The target is a bacterial putative repeat protein of the TIGR04076 family.

Target sequence: MGAQKARDLIVAVVAVKGRCPVYREGDSFTIAAGFKLLARQPLCLHALAVILPYYVALSRGVSPVALGLARAGDAAYLQCPDPCDLTGGGTVVFRVEPLR

Starting nanobody (VHH), numbered sequentially along the chain: EVQLVESGGGLVKPGGSLRLSCAASGFTFSDYNMAWFRQAPGKEREFVSAIWYDGVTANADSVKGRFTISRDNAKNSLYLQMNSLRAEDTAVYYCAASTEWLNSNQVEYWGQGTLVTVSS

Predicted starting complex, target first:
Amino acid sequence: MGAQKARDLIVAVVAVKGRCPVYREGDSFTIAAGFKLLARQPLCLHALAVILPYYVALSRGVSPVALGLARAGDAAYLQCPDPCDLTGGGTVVFRVEPLR
Amino acid sequence: EVQLVESGGGLVKPGGSLRLSCAASGFTFSDYNMAWFRQAPGKEREFVSAIWYDGVTANADSVKGRFTISRDNAKNSLYLQMNSLRAEDTAVYYCAASTEWLNSNQVEYWGQGTLVTVSS
């Protein structure tokens, strides 16, 4: 029984509340082949921590809805852990979906 | 042949409004993520606003709260409502299309641009 082939995922920043020192809306990076992180800019390590539990499932075709990360469709939504109203930083929402 | 044709640019006073349009043809519009970029004289082309195929949006910090991107898949059209315009918004505005969204280097199709001039 073979494993399901991993799809490339694009991670895009779709919202920023407050002032994030790393991300702006419209920024993106790729998780390639189900394990390679490809980015053209610095990445926040705290934000990676919320993505890491899910990228394996998402790259293998598990529904974002089944994971509790979307109401519908193929894109998952994840929030970085920064509660910006208390930290002075930025709260970032990521959209994660397979490359089509 | 793929075409993206921008319109709606012009001269406007600070605090004014403009609505830009981009008419698309030659591809399945509803499958594409769409964006506006702009380029002021002597500067690099910069991201303004994006709308994904499913209607999710993202905006550059400099335009949040002032600019609203929208799309009409039935008319194969992309729009940018620009309010509270400032002199620093003066630029050529470009329509962009891609099935994937990585950055300006990954844009598959560009329009020709429409000039917006905000006189101080």

All structures and changes in binding described here are the predictions of a computational model, not experimental observations.

## D54A in CDR2

With the swap D54A, predicted binding is far weaker than for the starting design, which remains the incumbent. Binder Asp54 forms a salt bridge with target Arg95. Alanine has no charge to offer, and the model can no longer place the nanobody with confidence, suggesting that this pairing helps anchor it.

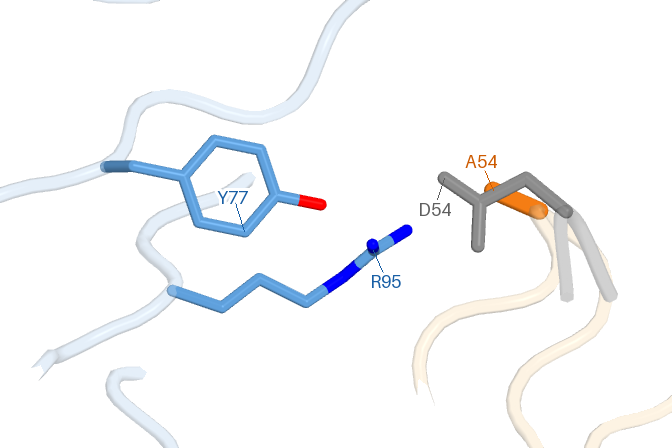
D54A is laid onto the earlier design's pose, with the old side chain in gray, the new one in orange, and target Tyr77 and Arg95 in blue. Each close-up shows one of several predicted models, with close polar atoms joined by dashes; the text goes by what most predictions agree on, which may be fewer bonds.

## T57M in CDR2

The T57M variant is much less likely to bind, by the model. Binder Thr57 only grazes target Val14, and methionine yields no reliable complex. The long side chain may fit poorly where a short, branched one sits, but so faint a contact does not explain the loss.

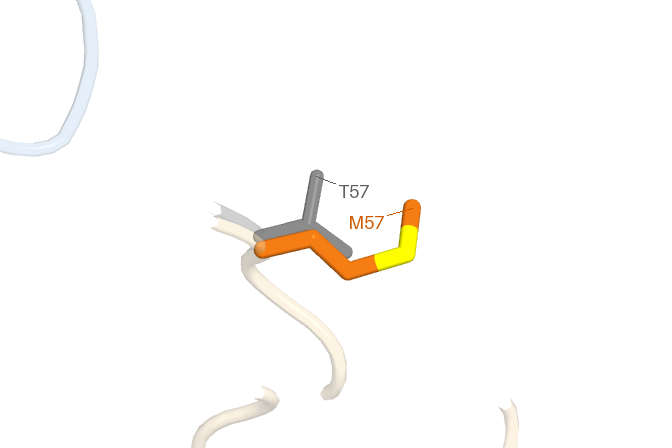
T57M is shown with no target residue close enough to be drawn.

## N33D in CDR1

N33D leaves predicted binding about the same, and the incumbent stands. Binder Asn33 lightly touches target Arg100. Aspartate makes a salt bridge there but also lies near the negative charge of target Glu97, while binder Tyr53 loses its hydrogen bond to target Arg95. Gain and cost plausibly cancel.

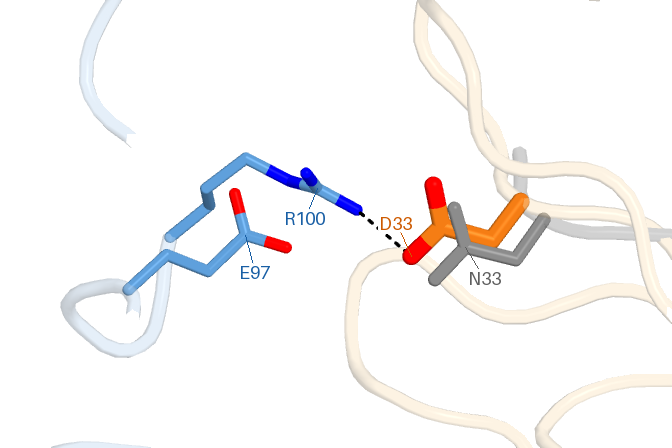
N33D is shown with target Glu97 and Arg100.

## V56L in CDR2

Predicted binding is much weaker after V56L. Binder Val56 sits just within reach of target Tyr77 and Arg95, whereas the leucine variant has no dependable placement. Both residues are hydrophobic, so the difficulty may lie in leucine's length or branching, though the contacts cannot confirm this.

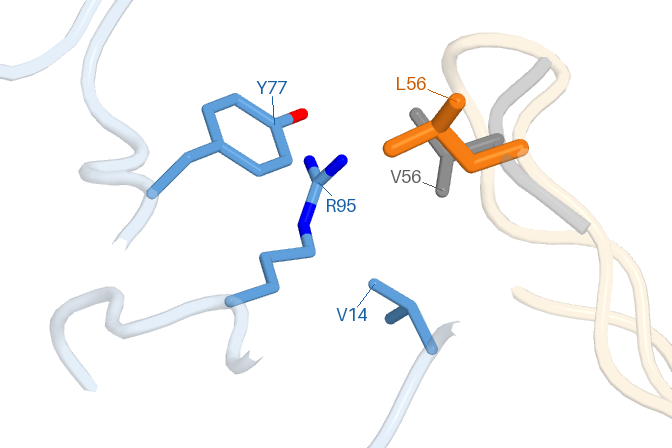
V56L is shown with target Val14, Tyr77 and Arg95.

## E100F in CDR3

By the model, E100F makes the nanobody less likely to bind. Binder Glu100 rests against target Leu99. Phenylalanine might seem a natural partner for leucine, but the modelled complex becomes uncertain, perhaps because the site cannot accommodate a rigid ring.

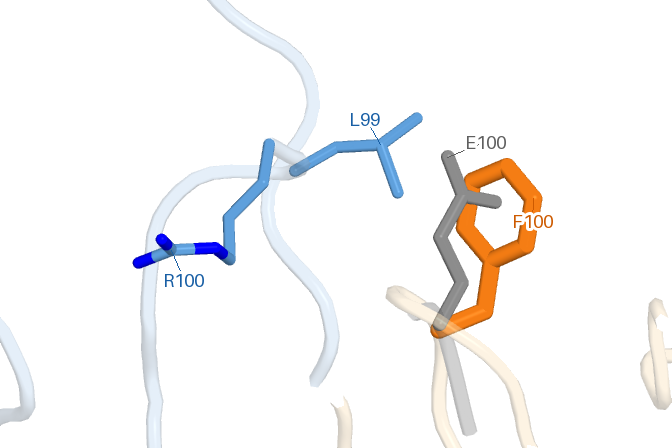
E100F is shown with target Leu99 and Arg100.

## Y53D in CDR2

Y53D gives far weaker predicted binding. Binder Tyr53 hydrogen-bonds to target Arg95 and Glu97 and lies against target Glu97 and Arg100. With aspartate, no convincing arrangement emerges. The swap removes the ring and could bring a negative charge near Glu97, and either may contribute.

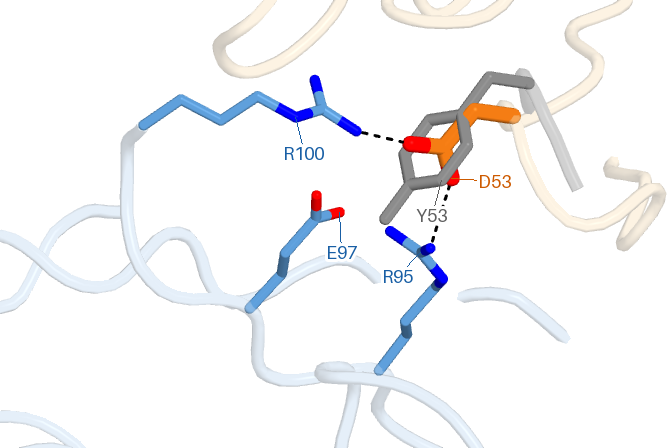
Y53D is shown with target Arg95, Glu97 and Arg100.

## T57V in CDR2

The T57V variant is about as likely to bind as the incumbent, by the model, and is not kept. Valine brushes target Val14 just as threonine does. Elsewhere, binder Trp101 gains contact with target Ala12 and Gly26 and a hydrogen bond to the target's Asp27 backbone, without net benefit. Taken with T57M, this suggests that a compact, branched shape matters more here than the hydroxyl.

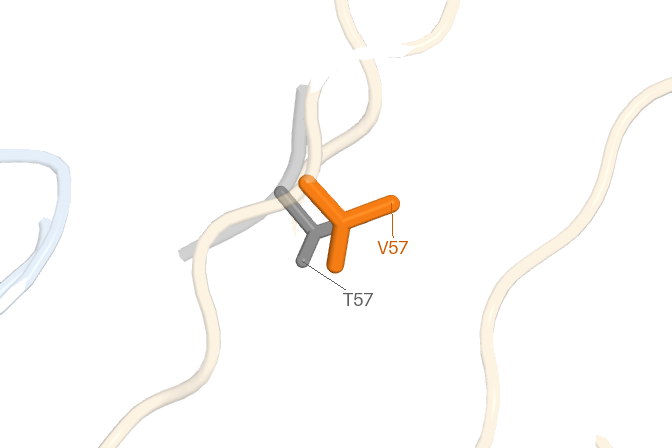
T57V is shown with no target residue near enough to appear.

## D54P in CDR2

With D54P, the nanobody is far less likely to bind, by the model. Proline cannot replace the salt bridge from binder Asp54 to target Arg95, and the variant's placement is unreliable. Proline may also strain the loop, but the similar result with alanine points to the missing carboxylate as the shared cause.

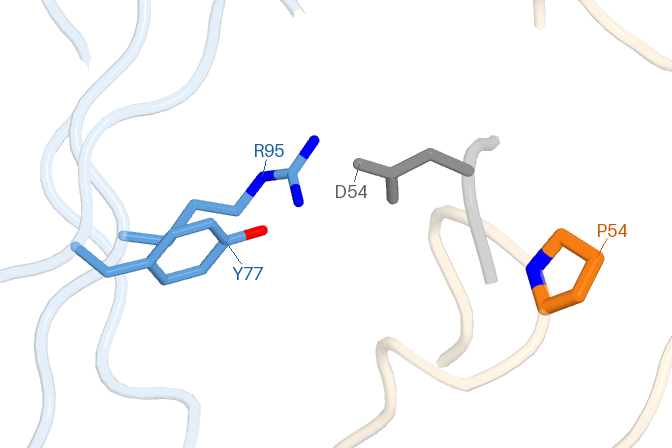
D54P is laid onto the earlier design's pose, beside target Tyr77 and Arg95.

## N103A in CDR3

Predicted binding is essentially unchanged by N103A, so asparagine stays. Binder Asn103 makes only glancing contact with target Ser28 and Arg40. Alanine still skims Ser28, and binder Trp101 gains contact with target Gly26. In this background, the amide appears to contribute little.

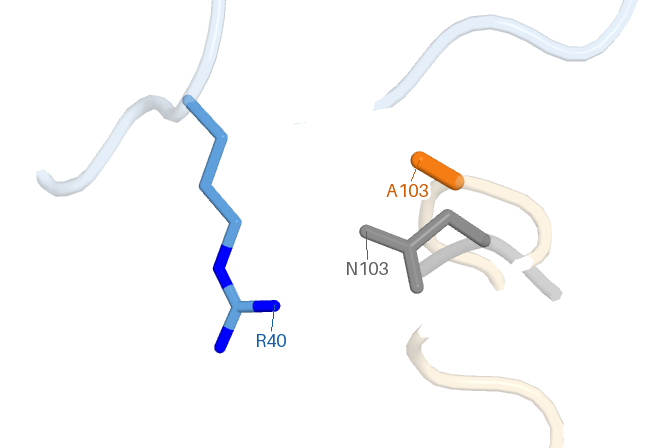
N103A is shown with target Arg40.

## E100N in CDR3

Predicted binding is stronger with E100N, and this variant becomes the incumbent. Binder Asn100 keeps glutamate's contact with target Leu99 and adds a hydrogen bond to the backbone of target Arg100. Binder Trp101 also settles against target Ala12, Gly26 and Ser28, while binder Lys64 loses its packing against target Glu25. An amide can donate as well as accept hydrogen bonds, which may suit this stretch of backbone better than a carboxylate does.

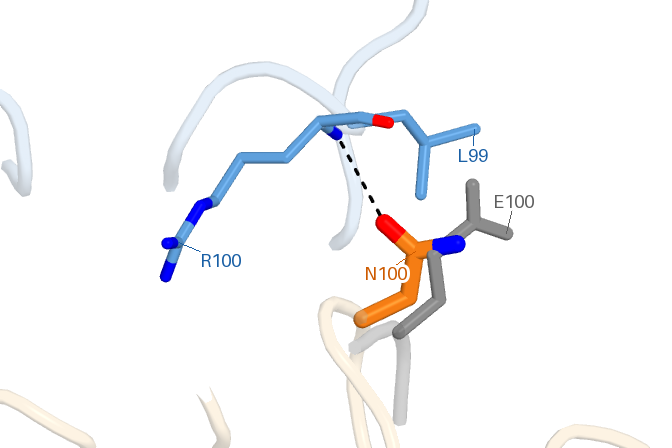
E100N is shown with target Leu99 and Arg100.

## N100G in CDR3

Against the new incumbent, N100G is much less likely to bind, by the model. Glycine gives up the hydrogen bond to target Arg100 and scarcely reaches target Ile10 and Leu99. Contacts shift elsewhere too: binder Asp31 gains a salt bridge to target Arg100, but binder Lys64 loses its hydrogen bond to the target's Val16 backbone. The missing side chain and a more flexible loop may both be responsible.

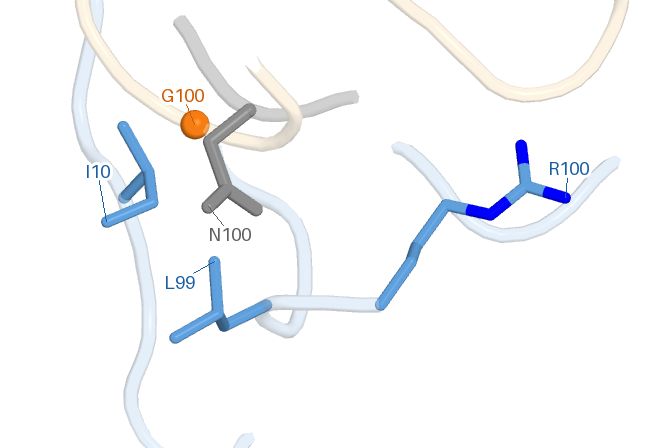
N100G is shown with target Ile10, Leu99 and Arg100.

## T99R in CDR3

T99R makes the nanobody more likely to bind, by the model, and is carried forward with E100N. Binder Thr99 hardly meets target Arg100, whereas the new arginine hydrogen-bonds to it through the binder's backbone. Since both residues are now positive, attraction between their side chains is an unlikely explanation, and the swap may instead position the loop more favorably.

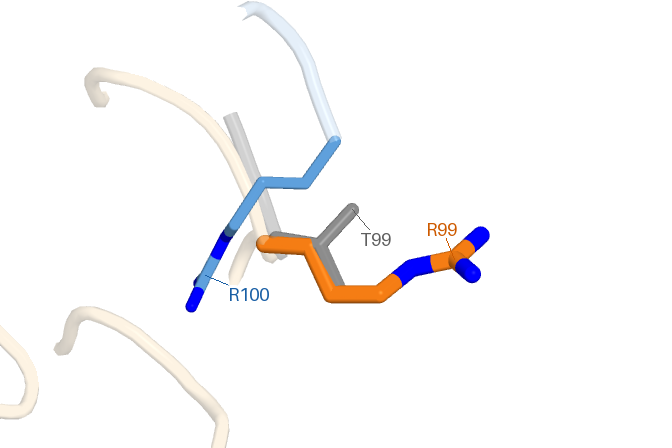
T99R is shown with target Arg100.

## Y53N in CDR2

After Y53N, predicted binding is far weaker. In the incumbent, binder Tyr53 hydrogen-bonds to target Glu97 and leans on target Arg100, while asparagine only brushes target Arg95 and Arg100. Because neutral asparagine fares badly just as aspartate does, the loss of tyrosine's reach and aromatic surface is a likelier cause than charge alone.

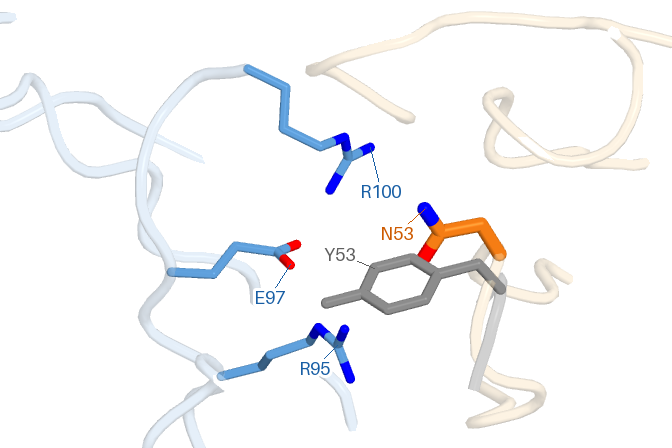
Y53N is shown with target Arg95, Glu97 and Arg100.

## W101S in CDR3

W101S gives stronger predicted binding and joins E100N and T99R in the incumbent. Binder Trp101 covers target Ile10, Ala12, Gly26 and Ser28 and hydrogen-bonds to the Gly26 backbone. Serine trades all this for a hydrogen bond to Ser28.

Meanwhile, binder Asn103 gains a hydrogen bond to the target's Ser28 backbone, and binder Tyr53 and Arg99 close against target Glu97 and Arg100, respectively, although binder Trp52 loses a hydrogen bond to Glu97. The small polar residue may let the surrounding loops seat better.

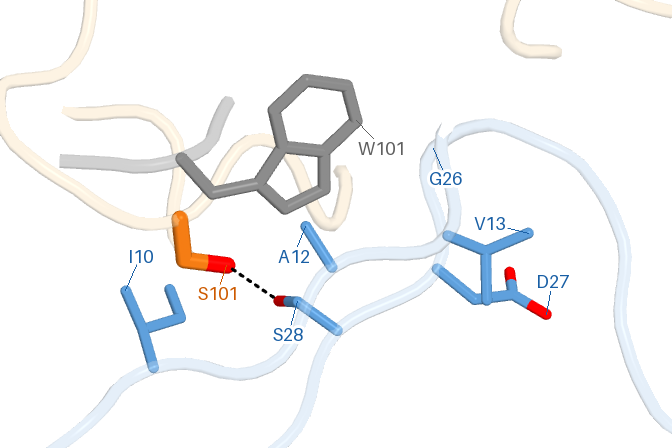
W101S is shown with target Ile10, Ala12, Val13, Gly26, Asp27 and Ser28.

## S101M in CDR3

The S101M variant is less likely to bind, by the model. Methionine exchanges serine's hydrogen bond to target Ser28 for packing against target Ile10, Ser28 and Phe29. As with tryptophan, broader contact seems to be worth less here than a small side chain with a well-placed hydroxyl.

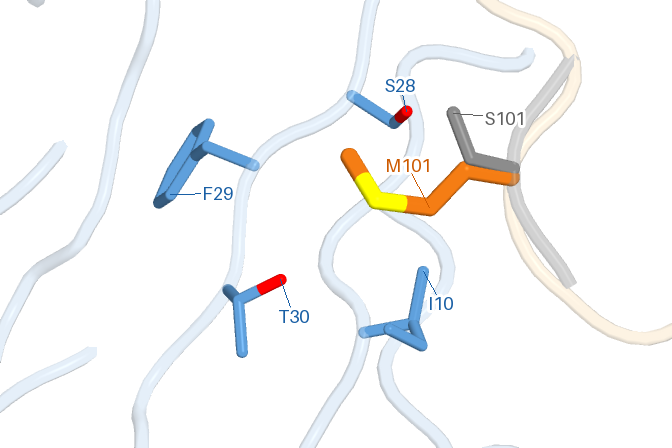
S101M is shown with target Ile10, Ser28, Phe29 and Thr30.

## N33W in CDR1

Predicted binding is much weaker with N33W. Binder Asn33 just reaches target Arg100, but tryptophan finds no consistent partner. Binder Arg99 and Asn100 both lose their hydrogen bonds to target Arg100, although binder Tyr53 gains one. Given that the similarly sized aspartate is tolerated in place of asparagine, tryptophan's bulk probably disturbs the way CDR3 meets the target.

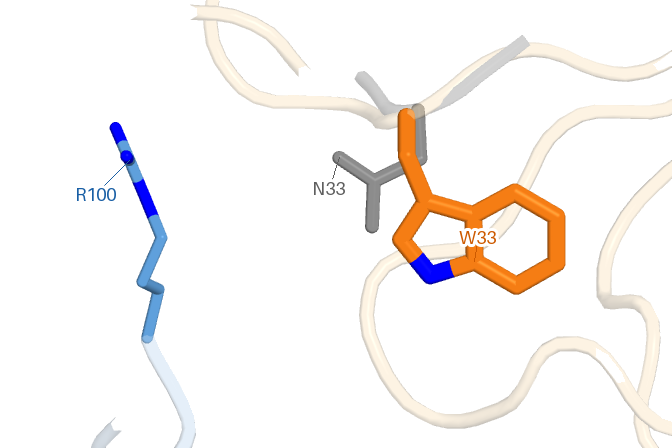
N33W is shown with target Arg100.

## L102V in CDR3

L102V makes no appreciable difference to predicted binding and is not retained. Binder Leu102 has no persistent contact with the target, whereas valine rests on target Gly26. However, binder Asn103 loses its hydrogen bonds to target Ser28, and binder Arg99 no longer packs against target Arg100, which may offset the gain.

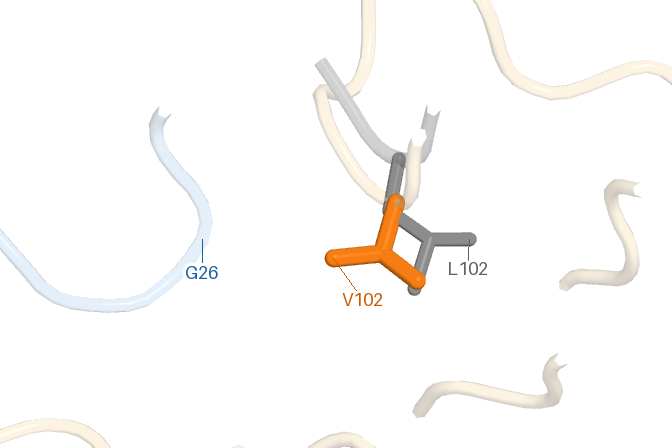
L102V is shown with target Gly26.

## N103L in CDR3

By the model, N103L is about as likely to bind as the incumbent, which stays. Binder Asn103 hydrogen-bonds to the backbone and side chain of target Ser28, while leucine simply lies against that residue. Among other shifts, binder Ser101 loses its bond to Ser28, binder Val56 meets target Val14, and the backbone of binder Asn59 bonds to target Glu25. The new contacts appear to compensate for the old.

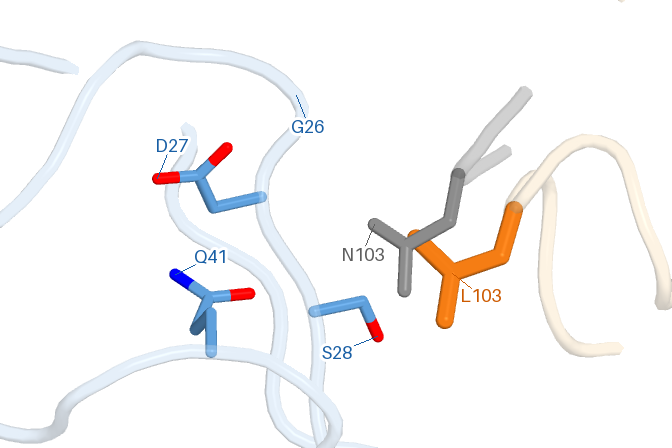
N103L is shown with target Gly26, Asp27, Ser28 and Gln41.

## N103Q in CDR3

Predicted binding holds roughly steady with N103Q, and the incumbent is unchanged. Glutamine keeps a hydrogen bond to the side chain of target Ser28 but not to its backbone, and binder Arg99 loses its packing against target Arg100. Together with the alanine and leucine variants, this suggests a permissive position.

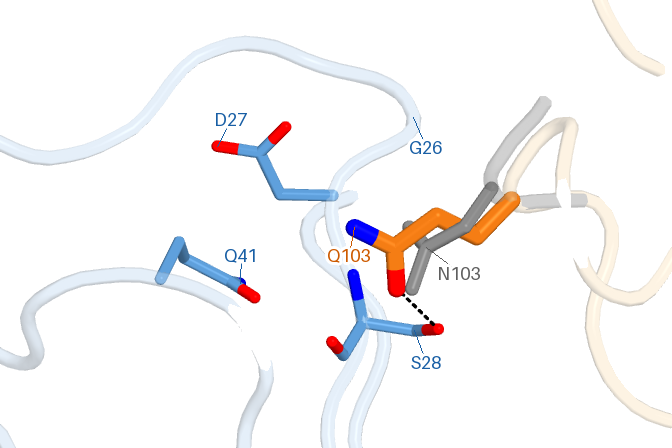
N103Q is shown with target Gly26, Asp27, Ser28 and Gln41.

## What the predictions favor

The best design in the series carries T99R, E100N and W101S, and its predicted binding is far stronger than that of the starting nanobody, with a confidently modelled interface.

Final sequence: EVQLVESGGGLVKPGGSLRLSCAASGFTFSDYNMAWFRQAPGKEREFVSAIWYDGVTANADSVKGRFTISRDNAKNSLYLQMNSLRAEDTAVYYCAASRNSLNSNQVEYWGQGTLVTVSS

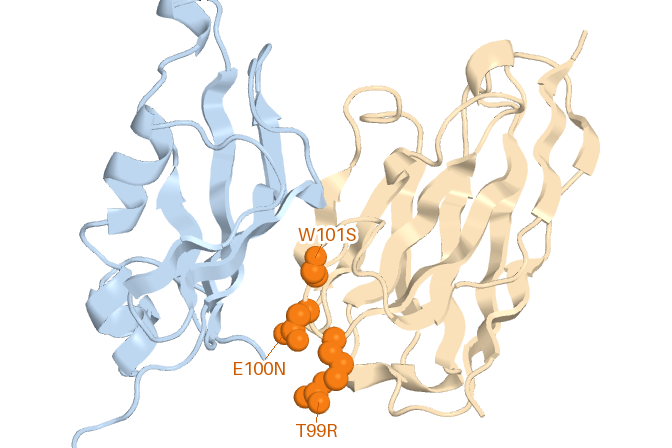
The whole final complex is shown with the target in pale blue, the binder in pale orange, and the side chains that differ from the start as orange spheres.

The predictions favor a binder that holds the target's Arg95, Glu97 and Arg100 through CDR2, with an acidic side chain at position 54 and tyrosine's ring and hydroxyl at position 53. Binder positions 56 and 57 touch the target only lightly, yet appear to need short, branched residues. In the final model, binder Trp52 and Ala58 also lie against target Val14, and framework Phe47 and Lys64 engage target Glu25. Binder Asp31 and Asn105 reach target Arg100 and Arg40, respectively. None of these supporting positions is varied, so their preferences remain untested.

In CDR3, the predictions favor arginine at binder position 99, whose backbone bonds to target Arg100, asparagine at 100 to meet target Leu99 and the adjoining backbone, and a small hydroxyl-bearing residue at 101 facing target Ser28. Binder positions 102 and 103 accept the alternatives tried. The changes to avoid in the binder are removing the charge at 54 or the ring at 53, lengthening 56 or 57, placing glycine or phenylalanine at 100, and adding bulk at 33 or 101.